# Fitting a nanobody to the strand and helix of HPr

The surface covered here is the edge of a β-sheet and an adjoining helix on the phosphocarrier protein HPr from an Actinomycetes bacterium. The binder is a 125-residue nanobody. All structures and binding outcomes are computer predictions, not measurements.

Target: MPDSSAALSAMCEVVVGSAAGLHARPAAIVVQTASKLQAAITIQKDDGPVINARSIMSLLTGGIHQGDRIILRAVGESAQDDVKVMADLIAKELDEGTEHH

Starting nanobody: DVQLVESGGGSVQAGGSLRLSCAASGKSISTYTIGWFRQAPGKEREGVAAGRGNGIITYYADSVKGRFTVSLDNAENTVYLQMNSLKPEDTALYYCAASAESPRRVFDPEEYDYWGQGTQVTVSS

Co-folded model of the target and the binder:
Amino acid sequence: MPDSSAALSAMCEVVVGSAAGLHARPAAIVVQTASKLQAAITIQKDDGPVINARSIMSLLTGGIHQGDRIILRAVGESAQDDVKVMADLIAKELDEGTEHH
Amino acid sequence: DVQLVESGGGSVQAGGSLRLSCAASGKSISTYTIGWFRQAPGKEREGVAAGRGNGIITYYADSVKGRFTVSLDNAENTVYLQMNSLKPEDTALYYCAASAESPRRVFDPEEYDYWGQGTQVTVSS
């Protein structure tokens, strides 16, 4: 039965907002944020490999581009809060200069 | 401001599919967070799926992930809940709800300001 107790896992889907995808500066920001979160966050595109959001190497090789719909999964005591933080982050344009030119 | 009307409920056998519609009027649904909730007899209302009206972020409860999908038709100002692989435990009155703010907890009914009247889904074994 679903309940209102703290969830040990959570999941959402998000469309990648950064023009560079999850590469370069956006990737670094995602890794930095994931490293500060209590929950262990993974990223998966379609049926592809499961990516540890705390691993810059895994993220850079994941082939995640702007507009991709990806699955975020969180495991840990703060999973629901943490998956929302990460989803909101990934939905944004994280490279501040890209939209101006 | 926004009025919501659910439709598409009905009776199906386990394993079947239904698609619920949440038609909005008054305001564009794209500026709201839309949540789908359900309430079985004797139970508390629980969230099953939620998303921003622009379709960029969608959340699913563990009990329905992989089986339910939220989608949006901006031209029809309507949100859909596609329910596949239905189980008897999915039997409930289903509501759509809208929040003008970004809910801190997307499955907390108290975060939602506008509610439809509900549509019944019954799944028999």

Numbering runs sequentially along each chain rather than by an antibody scheme. The nanobody's CDR2 loop lies along the target's edge strand, with I56 and T58 making backbone hydrogen bonds to target V15 and E13. Between them, I57 rests against target V14, A87, D88 and A91. Each mutant is built on the running best and compared with it.

## CDR3 at the helix

Problem: Binder S102 grazes target K84. I need a binder at least as good as the starting one. Does S102D clear that bar?

Solution: Yes, it is predicted to surpass it by far, and becomes the running best. Aspartate forms a salt bridge with K84, which probably outweighs repulsion from nearby target D88.

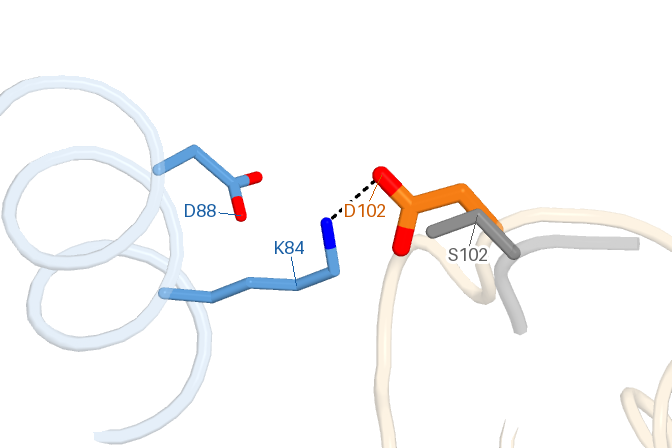
S102D beside target K84 and D88, with the old side chain gray, the new one orange and target residues blue. Throughout, dashed lines are the polar contacts of just the one model drawn; the text follows the consensus of the predictions, so the two can differ.

## CDR2 between strand and helix

Problem: Binder G53 has no consistent target contact. How does G53N change binding?

Solution: It boosts predicted binding and is carried forward. Asparagine only brushes target A91, while I57 gains contact with target C12. Binder D102 loses its salt bridge and D62 its hydrogen bond to target S9, so the contacts do not readily explain the gain.

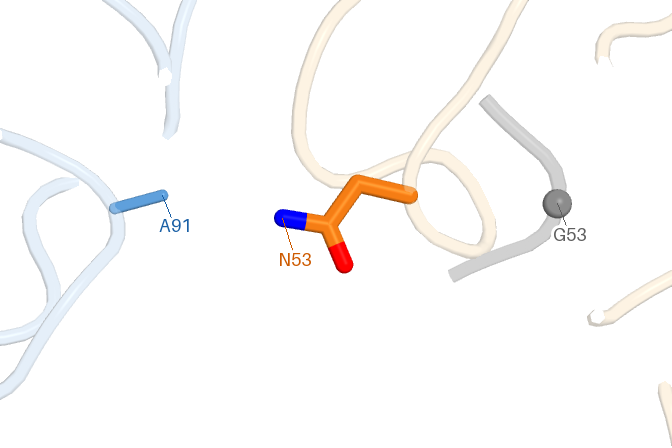
G53N near target A91, with the old binder overlaid on the new pose.

Problem: Binder R52 now lies against target K84 and forms a salt bridge with D88. T58 hydrogen-bonds to target R69 and the E13 backbone. If we introduce R52Y and T58L, should we expect improvement?

Solution: No, expect a steep decline. Tyrosine hardly reaches K84 or D88, while leucine keeps the backbone bond and rests against R69. A rigid ring may suit this charged patch poorly, but this mutant alone cannot assign blame.

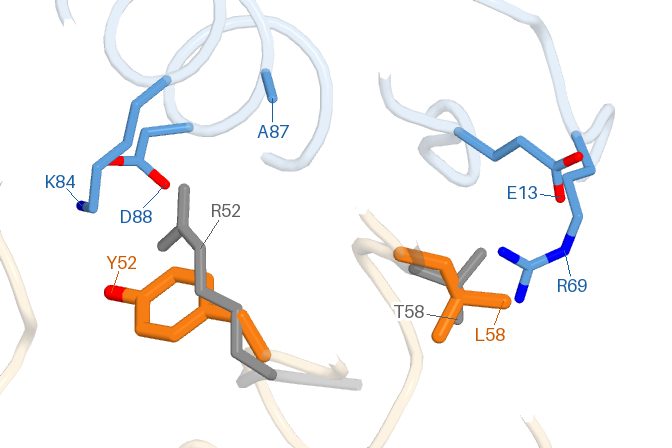
R52Y and T58L with target E13, R69, K84, A87 and D88.

Problem: Binder R52 pairs with target D88, and I57 nestles among target C12, V14, A87 and D88. Do R52K and I57F leave the target bound more firmly?

Solution: No, far less firmly in the prediction, which finds no reliable binding arrangement. Phenylalanine may crowd the space between strand and helix, although lysine could also contribute.

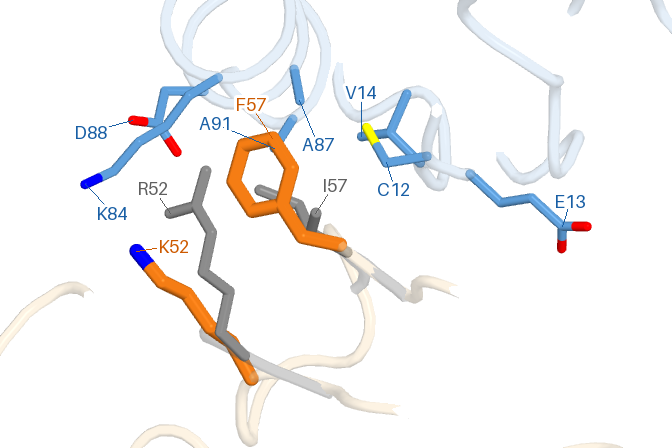
R52K and I57F overlaid on the earlier pose, with target C12, E13, V14, K84, A87, D88 and A91.

Problem: Binder Y59 rests against target C12. Should Y59N be avoided?

Solution: Yes, predicted binding drops sharply, and the model cannot place the nanobody with confidence. A small polar amide probably cannot replace the ring's broad packing surface.

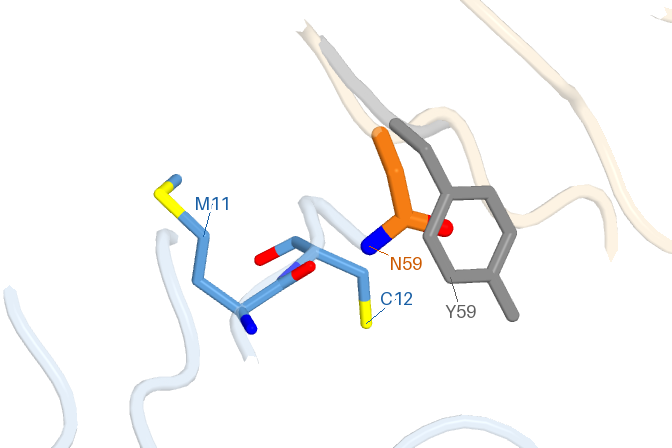
Y59N overlaid on the earlier pose, near target M11 and C12.

Problem: Binder T58 bonds to target E13 and R69. Does T58L alone at least equal the running best?

Solution: Yes, it roughly matches it in predicted binding, but is not carried forward. The backbone bond survives, packing replaces the R69 hydrogen bond, and D102 regains its salt bridge. This tolerance points to R52Y as the likely problem in the earlier pair.

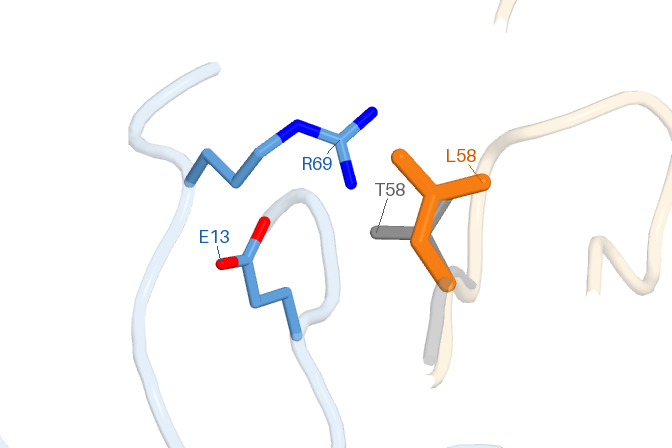
T58L beside target E13 and R69.

Problem: Return to binder Y59, against target C12. What does Y59R do to binding?

Solution: It severely erodes predicted binding, leaving no dependable pose. Arginine is long but charged and flexible, probably a poor substitute for a ring against nonpolar cysteine.

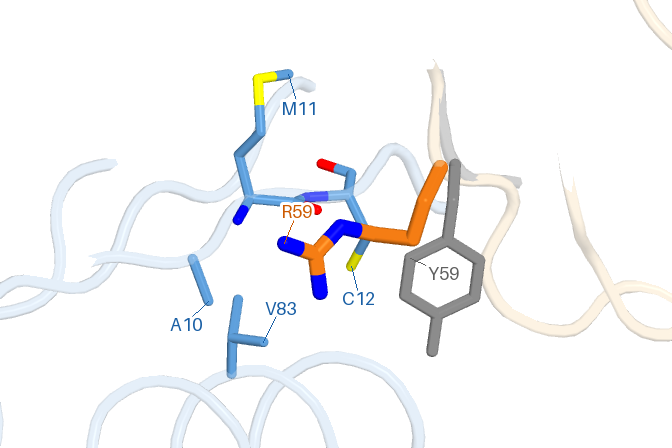
Y59R overlaid on the earlier pose, with target A10, M11, C12 and V83.

## CDR2 and CDR3 across the site

Problem: Binder I56 bonds to the backbone of target V15 and contacts V15 and A91, while D102 grazes target K84. Should we expect I56D with D102Y to improve the binder?

Solution: No, expect a large decline, with the docking left uncertain. One substitution puts a short, charged side chain by nonpolar residues, and the other removes K84's acidic partner. Either could be responsible.

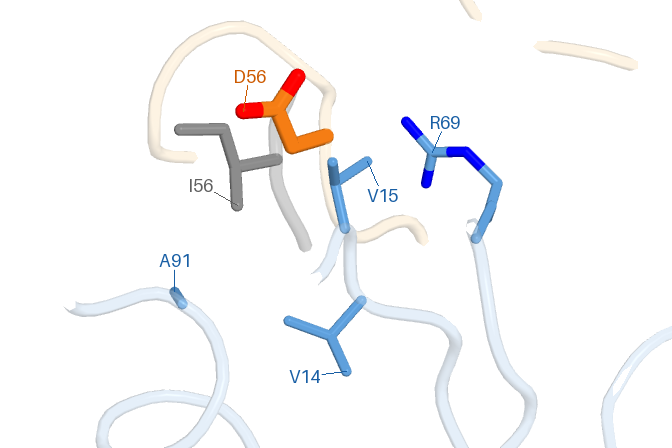
I56D overlaid on the earlier pose, with target V14, V15, R69 and A91.

Problem: Binder R52 contacts target K84 and D88, and R105 skims target A6 and Q80. I'm curious whether R52Y with R105E holds the target more firmly.

Solution: No, the predicted hold is much weaker. Tyrosine merely brushes D88, and glutamate finds no lasting contact. R52Y is again suspect, though an added negative charge may also be unwelcome near the helix's aspartates.

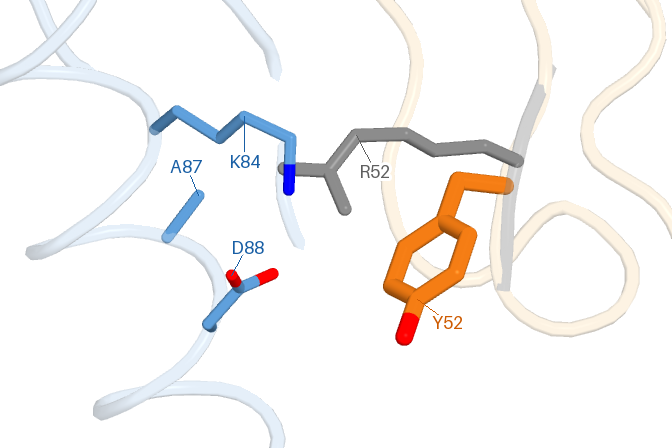
R52Y with target K84, A87 and D88.

Problem: Binder V106 makes no regular contact with the target. Should V106P be avoided?

Solution: Not necessarily; it is predicted to be about neutral, and the running best stands. Proline just reaches target Q80, and the loop apparently accommodates its restricted backbone.

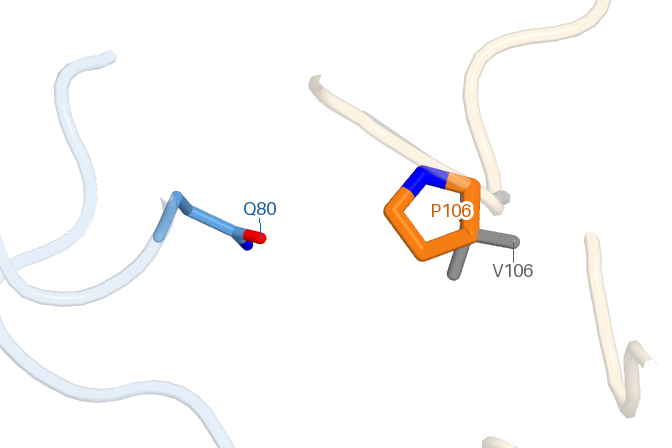
V106P near target Q80.

## CDR2 at the edge strand

Problem: Y59F removes only the hydroxyl from the binder ring that touches target C12. Does it measure up to the running best?

Solution: No, its predicted binding falls short, though less drastically than with asparagine or arginine. Phenylalanine still touches C12, but I57 loses that contact and replaces I56 against target A91. The ring seems to do much of the work, and the contacts reveal no clear role for the hydroxyl.

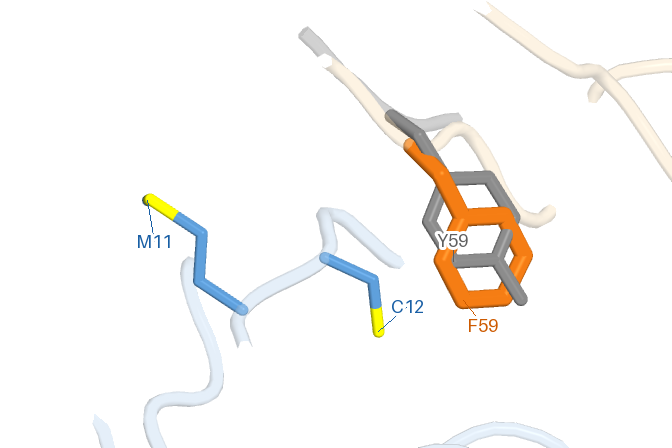
Y59F beside target M11 and C12.

Problem: Binder I56 lies against target V15 and A91, and Y59 against C12. How do I56W and Y59L together affect binding?

Solution: They greatly weaken predicted binding, and no convincing pose emerges. Losing the ring at 59 fits the earlier pattern, but bulky tryptophan may also interfere.

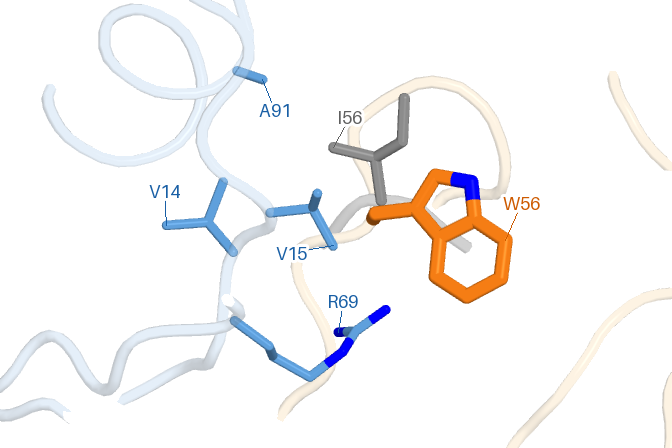
I56W overlaid on the earlier pose, with target V14, V15, R69 and A91.

## The loops around target K84 and D88

Problem: Binder R52 pairs with target D88, and D102 lightly touches target K84. Would you expect improvement from R52Y with D102Q?

Solution: No, expect a major decline, with no trustworthy placement. Both charges facing this patch are removed and the suspect tyrosine returns, so the causes cannot be separated.

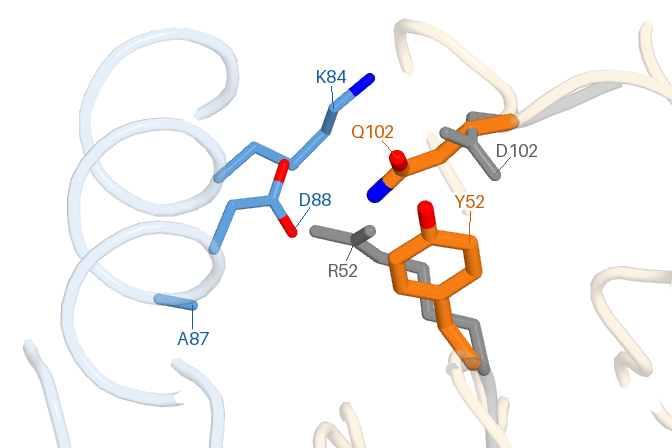
R52Y and D102Q with target K84, A87 and D88.

Problem: Binder R52 contacts target K84 and D88, while I56 contacts target V15 and A91. Is the target bound more firmly with R52S and I56R?

Solution: Yes, more firmly by prediction, and the pair enters the running best. Serine makes no stable contact, while arginine keeps the backbone bond and packing at V15. Binder I57, Y59 and Y60 gain contacts with target A91, K84 and M11 respectively, although I57 leaves C12 and binder K65 leaves M11.

The salt bridge from R52 is evidently dispensable here, so tyrosine's trouble may be its bulk. A small serine might let the loop settle differently, but neither substitution can be credited alone.

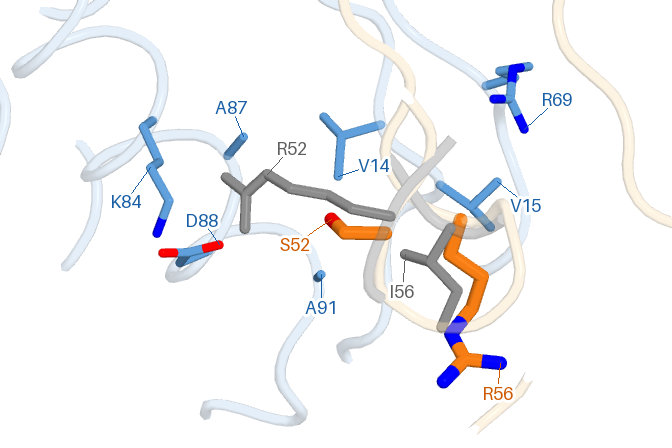
R52S and I56R with target V14, V15, R69, K84, A87, D88 and A91.

Problem: In this running best, binder V106 lightly touches target K84. Should V106P be avoided here?

Solution: Yes, predicted binding plunges. Proline has no consistent target contact, and T58 loses its hydrogen bond to target R69. These small changes hardly explain the drop. Perhaps the loop now needs a shape that proline restricts, which would explain why the same substitution was neutral before.

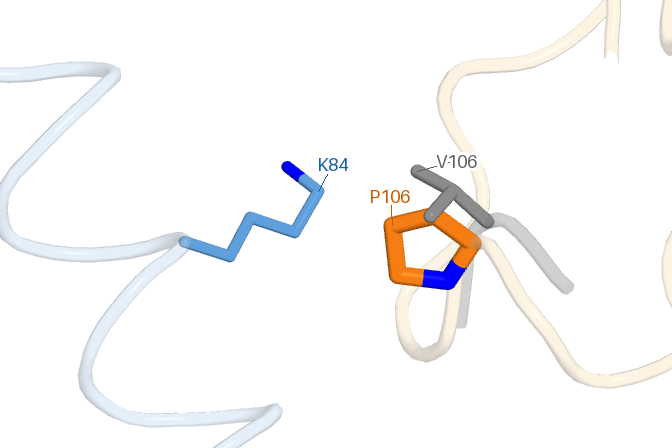
V106P near target K84.

Problem: Binder D102 now forms a salt bridge with target K84, close to D88. Does the reversion D102S hold its own against the running best?

Solution: No, it is predicted to fall short and is not kept. Serine hydrogen-bonds to K84, but a neutral hydroxyl probably attracts lysine less than a carboxylate does.

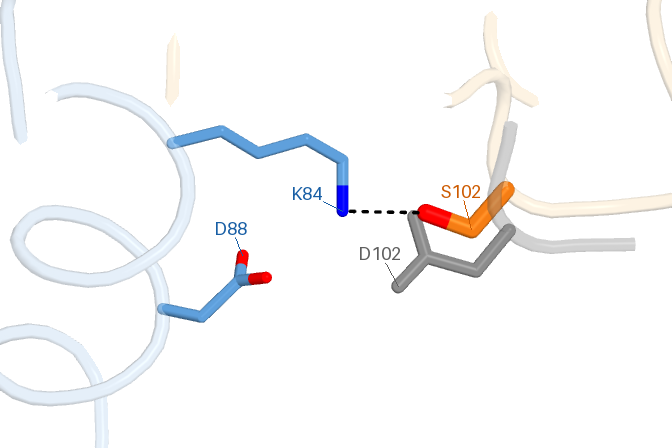
D102S beside target K84 and D88.

## The whole interface

The best design overall carries R52S, G53N, I56R and S102D. It is predicted to bind far better than the start, with a confidently modelled interface.

Final nanobody: DVQLVESGGGSVQAGGSLRLSCAASGKSISTYTIGWFRQAPGKEREGVAAGSNNGRITYYADSVKGRFTVSLDNAENTVYLQMNSLKPEDTALYYCAASAEDPRRVFDPEEYDYWGQGTQVTVSS

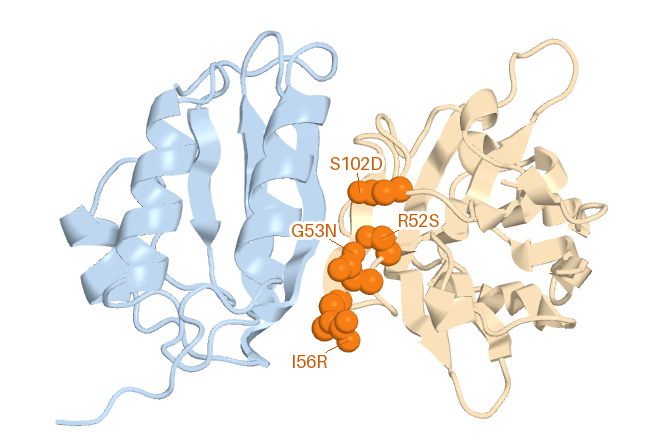
The final complex, with the target pale blue, the binder pale orange and side chains that differ from the start as orange spheres.

The predictions favor a binder that runs along the target's edge strand, with positions 56, 58 and 60 making backbone hydrogen bonds to target V15, E13 and M11. Arginine or isoleucine can serve at 56, and threonine or leucine at 58. Position 57 appears suited to a compact nonpolar side chain against target V14, A87 and A91. Tyrosine is preferred at 59, against target C12 and K84.

Along the helix, the predictions favor aspartate at 102 for target K84, and the final model also pairs binder R105 with target D81. Asparagine is preferred over glycine at 53, and serine suits 52 when accompanied by R56.

They argue against replacing Y59, placing tyrosine at 52, or putting proline at 106 in the final design. Phenylalanine at 57, aspartate or tryptophan at 56 and glutamate at 105 also warrant caution, although each is tested only alongside another substitution.